Side-chain swaps in a nanobody designed against a bacterial DUF4177 protein

The target was a bacterial DUF4177 domain-containing protein, and the sequence used may represent one domain of it.

Target sequence: MATKYKVISDWLCLTTQQKARKIERHLNRLSAEGWEFVALDAVMFFGNDVGFYLILKRSFSENPNPSG

The binder was a 125-residue nanobody (VHH), numbered sequentially along its chain rather than by an antibody scheme.

Starting nanobody: QVQLVETGGGLVQAGGSLRLSCAASGRTFSIALWAWFRQAPGTEREFVALIVFRGLTVYADSVKGRFVISRDNDKNMAYLQMNSLKSEDTAIYYCGASPSRDPIVEFDVDELDYWGQGTQVTVSS

The predicted pose of the binder on its target:
Amino acid sequence: MATKYKVISDWLCLTTQQKARKIERHLNRLSAEGWEFVALDAVMFFGNDVGFYLILKRSFSENPNPSG
Amino acid sequence: QVQLVETGGGLVQAGGSLRLSCAASGRTFSIALWAWFRQAPGTEREFVALIVFRGLTVYADSVKGRFVISRDNDKNMAYLQMNSLKSEDTAIYYCGASPSRDPIVEFDVDELDYWGQGTQVTVSS
């Protein structure tokens, strides 16, 4: 029943390809732990895309007896 | 050191609206993320909404389309506009905050560094 949320903030992306690889690694790692993608947004510095915010959620409803 | 104070709670009729505020005191740093949680008697604390520095928002499904989180970075404040209130929205509402200066950080929203004392919202029929 409980849903938990996780935030990853990374402002140190040098290239678009590096940013994509970092996001993919987080998604792969966290999906294996039951986290589900919610949202992604850019981090800008002087008009340049330097990173991202990544938001995920995980529900703890796989327990057949949800006691909270 | 940050202190958070919630205001704006109270008694409201079902279908009504209420606006909560959360003020951060304690000098000189930005709030990276604000969140609202709520807890009714006999239940676990429940995520309501979050907002990051640039304004990205996330809502629990139970409040989507009815609640709006916002922030005022100049005043170090966050707000929760609650519309179309239902009796199941009755709870103590807590604001939480993560002041962050690290360019790379990972954290769980229910484990934020700072929390307020809570404000009661009661929705009557």

The site lay mainly on the target's strands. The nanobody's CDR3 ran alongside target Tyr5 to Trp11, pairing backbone to backbone, while CDR2 covered the region around target Asp41, Tyr53 and Ile55. All structures and outcomes were computed, not measured, with each effect inferred by comparing modelled interfaces. Each variant was built on the current lead, initially the starting design, and judged against it.

The first variant changed valine 52 to glutamate and phenylalanine 53 to glutamate in CDR2. The valine had rested against target Tyr53, which the phenylalanine only grazed. Predicted affinity was essentially unchanged, and the starting design remained the lead. Binder Glu53 met target Trp11 and hydrogen-bonded to target Tyr53, but binder Glu52 sat near the like-charged target Asp41. Repulsion may have offset the new contacts.

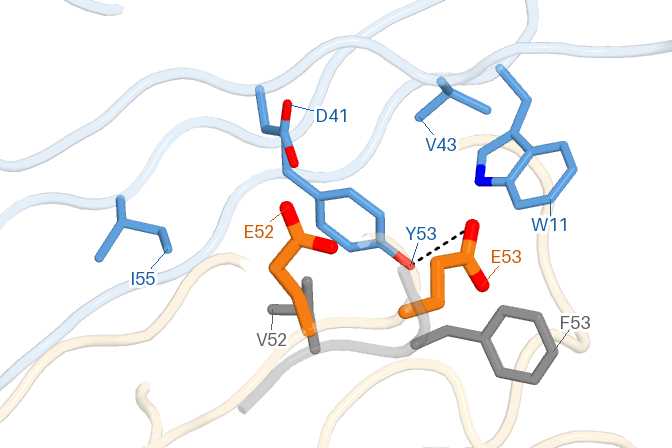
Valine 52 to glutamate and phenylalanine 53 to glutamate near target Trp11, Asp41 and Tyr53, with old side chains gray, new ones orange and target residues blue. Only one of the repeated predictions is pictured each time, with dashes for its possible hydrogen bonds; the description keeps to bonds found in a majority of the models.

The next swaps were arginine 54 to serine in CDR2 and phenylalanine 107 to arginine in CDR3. The arginine had formed a salt bridge with target Asp41 and hydrogen-bonded to the backbone of target Ala42, while the phenylalanine had lain against target Val7. Predicted affinity was higher, and this variant became the current lead. Binder Ser54 hydrogen-bonded to target Asp41 and touched target Tyr53. Binder Arg107 kept only the backbone bond to target Val7, and binder Val109 gained contact with target Lys6. A compact residue may have fitted position 54 better, although neither swap was tested alone.

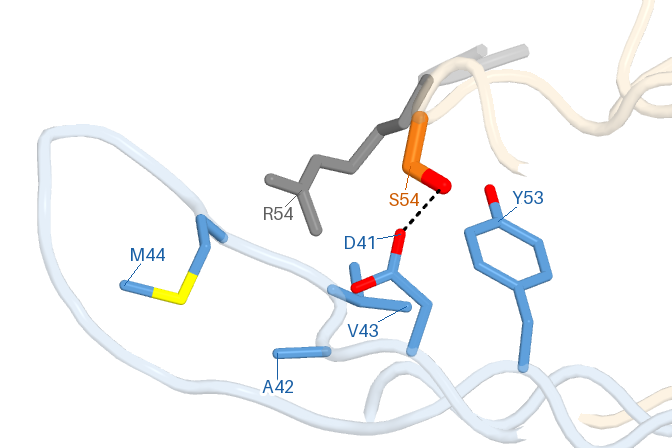
Arginine 54 to serine, with target Asp41, Ala42 and Tyr53.

In CDR3, valine 105 to tyrosine was combined with aspartate 108 to serine. The valine had paired with target Ser9 through its backbone, and the aspartate had formed a salt bridge with target Lys6. The variant had lower predicted affinity and was set aside. Binder Tyr105 kept the pairing and added contact with target Ser9, but binder Ser108 scarcely reached the target. Loss of the salt bridge was the likelier cause.

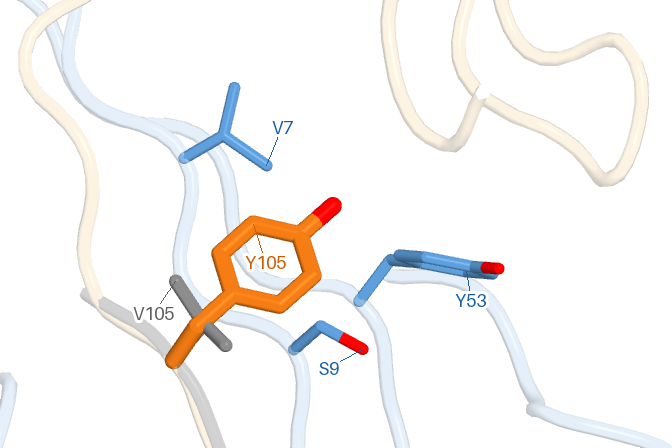
Valine 105 to tyrosine, with target Val7, Ser9 and Tyr53.

Another variant took proline 103 to serine and returned arginine 107 to phenylalanine. The proline had touched target Leu12 and made a backbone bond to target Trp11, as the arginine had to target Val7. Predicted affinity came out lower, so the lead stood. Binder Ser103 preserved the proline's contacts and binder Phe107 again lay against target Val7, though binder Val109 lost target Lys6. The contacts did not clearly explain the decline; proline's rigidity may have helped shape the loop.

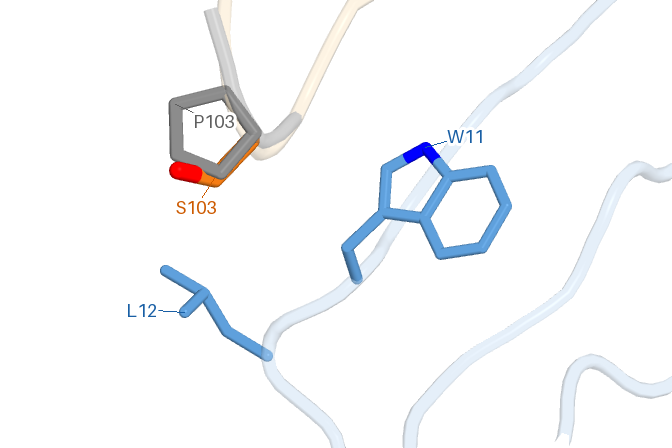
Proline 103 to serine, with target Trp11 and Leu12.

Isoleucine 104 to serine was then paired with glutamate 106 to lysine. The isoleucine had lain against target Asp10 and Leu12, and the glutamate had touched target Ile8 and formed salt bridges with target Lys6 and Arg29. Predicted affinity was far lower, and the pair was discarded. Binder Ser104 made only glancing contact, while binder Lys106 touched target Ile8 and His26 without any salt bridge. Placing a positive charge in a basic patch and shrinking its neighbour probably both carried a cost.

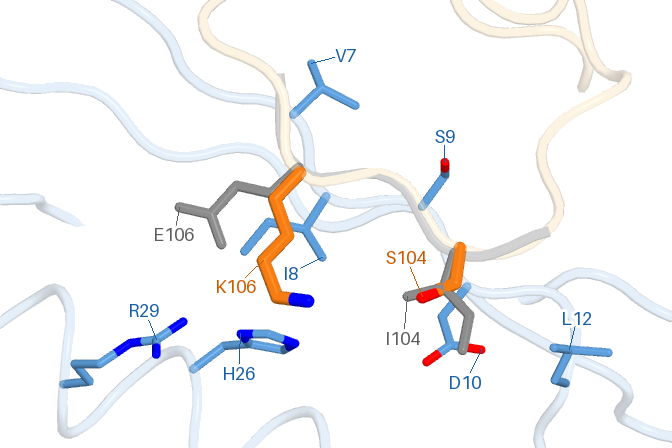
Glutamate 106 to lysine and isoleucine 104 to serine, with target Ile8, Asp10, Leu12, His26 and Arg29.

Valine 52 to threonine came next, together with aspartate 108 to serine. The old side chains had engaged target Tyr53 and Lys6, respectively. The result was lower predicted affinity and no change of lead. Binder Thr52 added a hydrogen bond to target Asp41, but the salt bridge at position 108 disappeared, and binder Leu56 lost target Ala39 and Ile55. Both variants carrying Ser108 declined, which suggested a role for the acid, although CDR2 also loosened here.

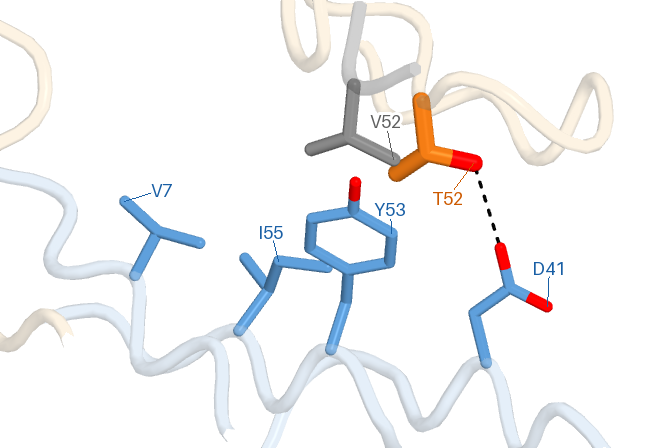
Valine 52 to threonine, with target Val7, Asp41, Tyr53 and Ile55.

A further variant changed proline 103 to alanine and glutamate 106 to phenylalanine. The proline had contacted target Trp11 and Leu12, and the glutamate had bridged target Lys6 and Arg29. This combination gave much lower predicted affinity and was not kept. Binder Ala103 retained the proline's contacts, whereas binder Phe106 touched target Ile8 and His26 and could not pair with either charge. As with lysine, the missing salt bridges were the most evident explanation, though the loop had also lost its proline.

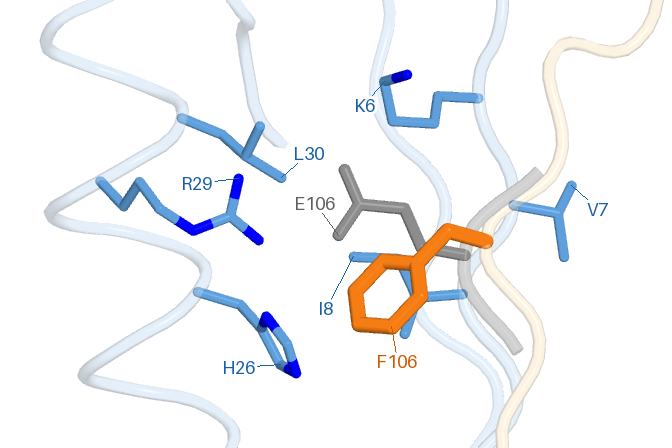
Glutamate 106 to phenylalanine, with target Lys6, Ile8, His26 and Arg29.

Leucine 56 to aspartate was tested with isoleucine 104 to glycine. The leucine had nestled against target Ala39, Asp41 and Ile55, and the isoleucine against target Asp10 and Leu12. Predicted affinity was far lower, leaving the lead in place. The complex could not be modelled reliably, so new contacts were unknown. Plausibly, the aspartate brought negative charge to a largely nonpolar patch beside target Asp41, while glycine removed a side chain and made CDR3 more flexible.

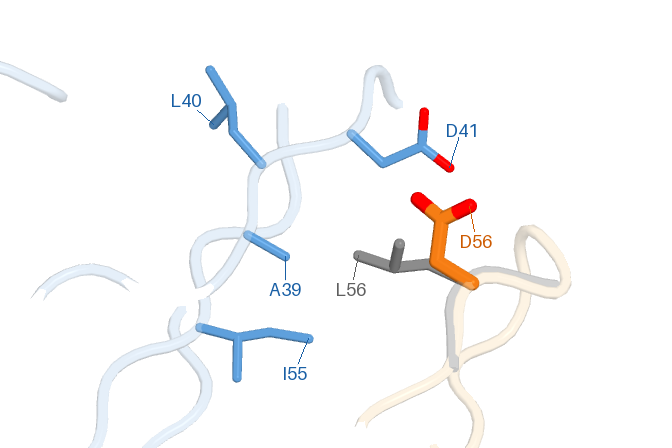
Leucine 56 to aspartate, laid onto the earlier design's pose, with target Ala39, Leu40, Asp41 and Ile55.

The following variant combined alanine 32 to aspartate in CDR1 with valine 105 to asparagine. The alanine had made no consistent target contact, and the valine had bonded to target Ser9 through its backbone. Higher predicted affinity made this the current lead. Binder Asp32 hydrogen-bonded to target Ser9 and Tyr53, binder Asn105 kept the backbone pairing, and binder Phe53 settled against target Trp11 and Tyr53. A carboxylate suits such hydroxyl groups and probably contributed, although the asparagine's share could not be separated.

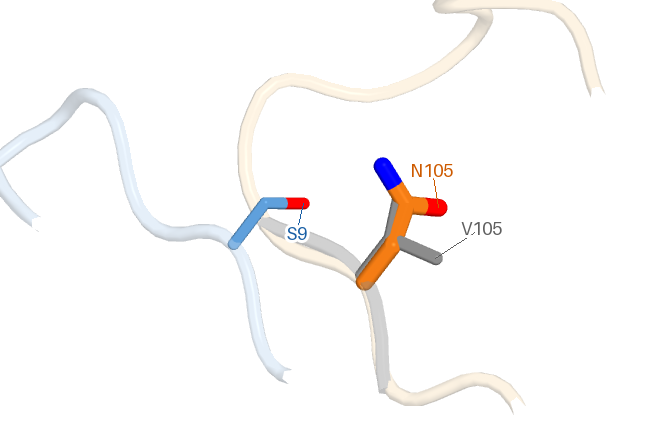
Valine 105 to asparagine, with target Ser9.

On this background, phenylalanine 53 to leucine accompanied isoleucine 104 to arginine. The phenylalanine had touched target Trp11 and Tyr53, and the isoleucine target Asp10 and Leu12. Predicted affinity held about level, and the lead was retained. Both replacements kept those contacts, although binder Arg104 approached the like-charged target Lys22 and binder Asp32 lost its bond to target Ser9. Leucine and the long stem of arginine apparently supplied enough nonpolar surface.

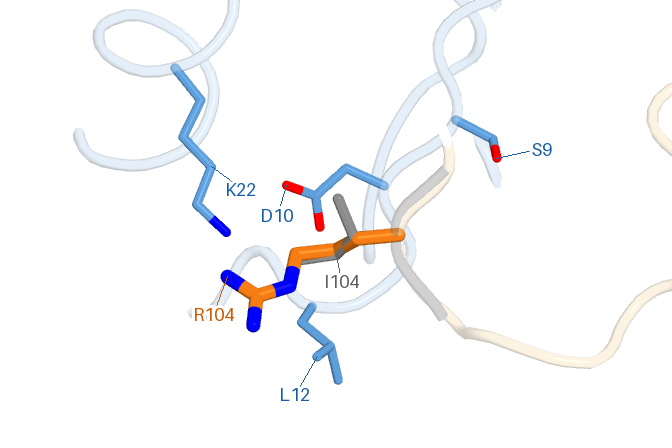
Isoleucine 104 to arginine, with target Asp10, Leu12 and Lys22.

Leucine 50 to serine in CDR2 was next joined with isoleucine 104 to tyrosine. The leucine had contacted target Ile55, and the isoleucine target Asp10 and Leu12. Predicted affinity was lower, and neither swap went forward. Binder Ser50 had no stable partner, and binder Val58 lost target Val38. Binder Tyr104 kept target Asp10 but exchanged target Leu12 for Ile8 and His26. Thinner hydrophobic contact in either loop could have accounted for the decline.

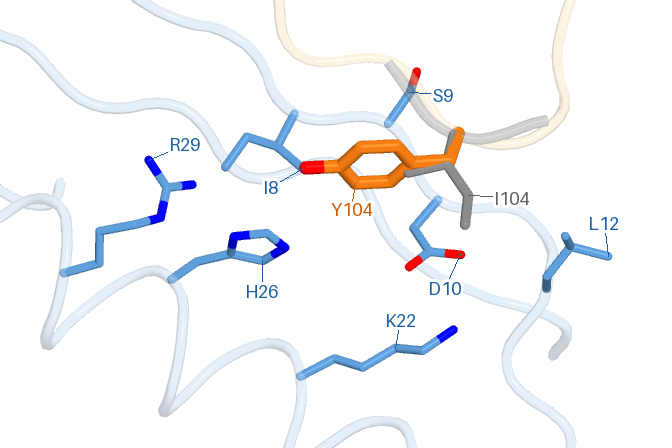
Isoleucine 104 to tyrosine, with target Ile8, Asp10, Leu12 and His26.

Serine 54 to proline was then tried with aspartate 108 to glutamate. The serine had hydrogen-bonded to target Asp41 and touched target Tyr53, and the aspartate had paired with target Lys6. There was little change in predicted affinity, so the lead stayed. Binder Pro54 touched both of the serine's partners without the hydrogen bond, and binder Glu108 preserved the salt bridge. That hydrogen bond therefore seemed dispensable, and either acid appeared adequate at position 108.

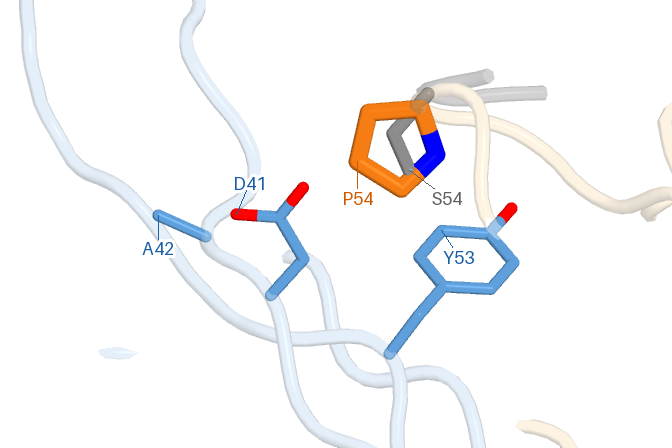
Serine 54 to proline, with target Asp41, Ala42 and Tyr53.

Another pairing took serine 54 to valine and asparagine 105 to lysine. The serine had engaged target Asp41 and Tyr53, and the asparagine the backbone of target Ser9. Predicted affinity was comparable to that of the lead, which was kept. Binder Val54 touched target Val43 and Tyr53, and binder Lys105 maintained the backbone bond. Target Ser9 gained a hydrogen bond from binder Arg107 while losing the one from binder Asp32. These exchanges may have roughly cancelled.

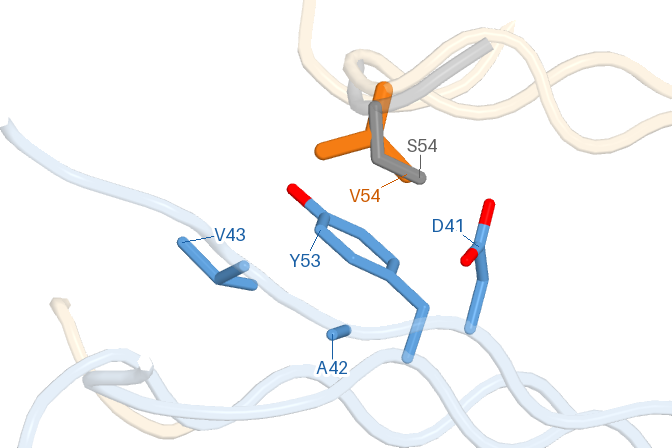
Serine 54 to valine, with target Asp41, Val43 and Tyr53.

Serine 54 to threonine was combined with arginine 107 to tyrosine. The serine had contacted target Asp41 and Tyr53, while the arginine had offered only a backbone bond to target Val7. Predicted affinity was higher, and the variant became the current lead. Binder Thr54 kept the serine's contacts, and binder Tyr107 laid its ring against target Val7. Binder Val52 also reached target Val7, and binder Leu50 met target Tyr5. Fuller nonpolar coverage of this strand was a plausible reason, but the ring could not be credited alone, since phenylalanine here had appeared in an earlier variant with lower predicted affinity.

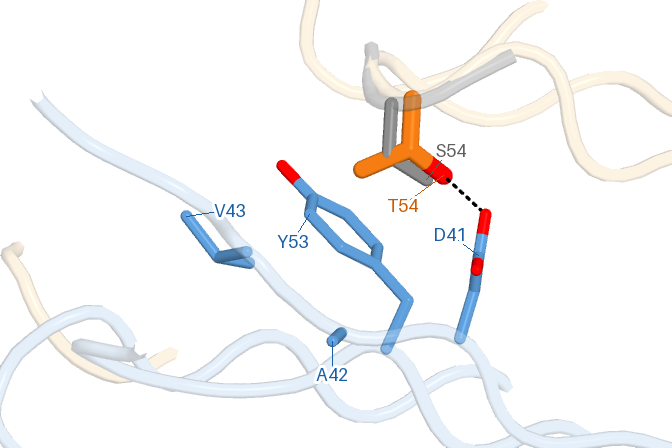
Serine 54 to threonine, with target Asp41, Val43 and Tyr53.

The next variant carried aspartate 32 to tyrosine and leucine 50 to tryptophan. The aspartate had hydrogen-bonded to target Ser9 and Tyr53, and the leucine had rested on target Tyr5. Far lower predicted affinity ruled the pair out. No dependable binding arrangement emerged, so the cause remained uncertain. The large rings may have crowded the interface, in addition to removing the aspartate's hydrogen bonds.

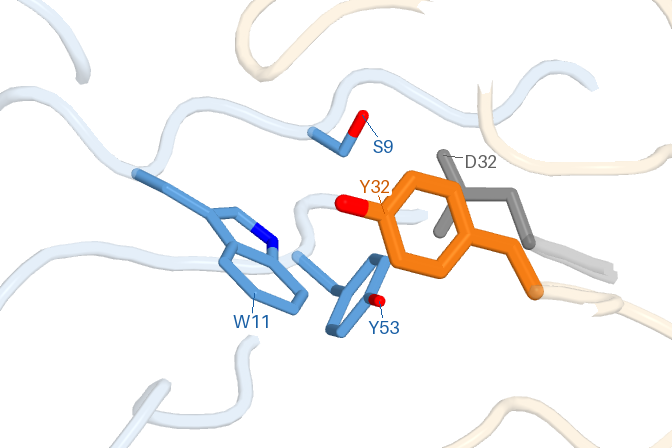
Aspartate 32 to tyrosine, with target Ser9, Trp11 and Tyr53.

Phenylalanine 53 to arginine was then paired with threonine 54 to arginine. The phenylalanine had lain against target Trp11 and Tyr53, and the threonine had hydrogen-bonded to target Asp41 and touched target Tyr53. Predicted affinity was lower, and the lead was unchanged. Binder Arg53 kept only target Trp11, and binder Arg54 touched target Tyr53 without recovering the starting design's salt bridge to target Asp41. Binder Val52 also lost target Val7. Adjacent long, positively charged side chains probably fitted this surface poorly.

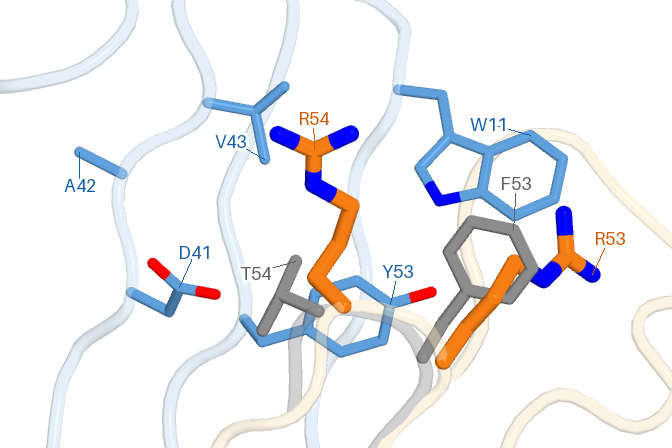
Threonine 54 to arginine and phenylalanine 53 to arginine, with target Trp11, Asp41 and Tyr53.

The best design overall was the lead carrying Thr54 and Tyr107. Its interface was modelled with confidence, and its predicted affinity was far higher than at the start. The net swaps were alanine 32 to aspartate, arginine 54 to threonine, valine 105 to asparagine and phenylalanine 107 to tyrosine.

Final nanobody: QVQLVETGGGLVQAGGSLRLSCAASGRTFSIDLWAWFRQAPGTEREFVALIVFTGLTVYADSVKGRFVISRDNDKNMAYLQMNSLKSEDTAIYYCGASPSRDPINEYDVDELDYWGQGTQVTVSS

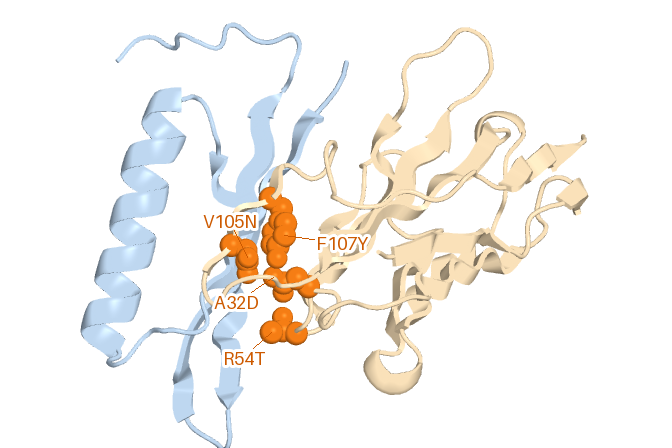
The final complex, with the target pale blue, the binder pale orange and side chains that differ from the start as orange spheres.

Although swaps were only tested in pairs, the predictions favored a CDR3 that paired with the target's backbone through binder positions 103, 105, 107 and 109, and that presented acids to its basic residues. Binder Glu106 faced target Lys6 and Arg29, either acid at 108 served target Lys6, and the untested binder Asp110 met target Lys4. The preferred CDR3 also had proline at 103, isoleucine or arginine at 104 against target Leu12, and tyrosine at 107 over target Val7. In the other loops, the predictions favored aspartate at 32 for the hydroxyls of target Ser9 and Tyr53, leucines at 50 and 56, phenylalanine or leucine at 53, and a compact residue such as threonine at 54. They argued against removing the acids at 106 or 108, shrinking 50 or 104, placing an acid at 56, and installing large rings at both 32 and 50 or arginines at both 53 and 54.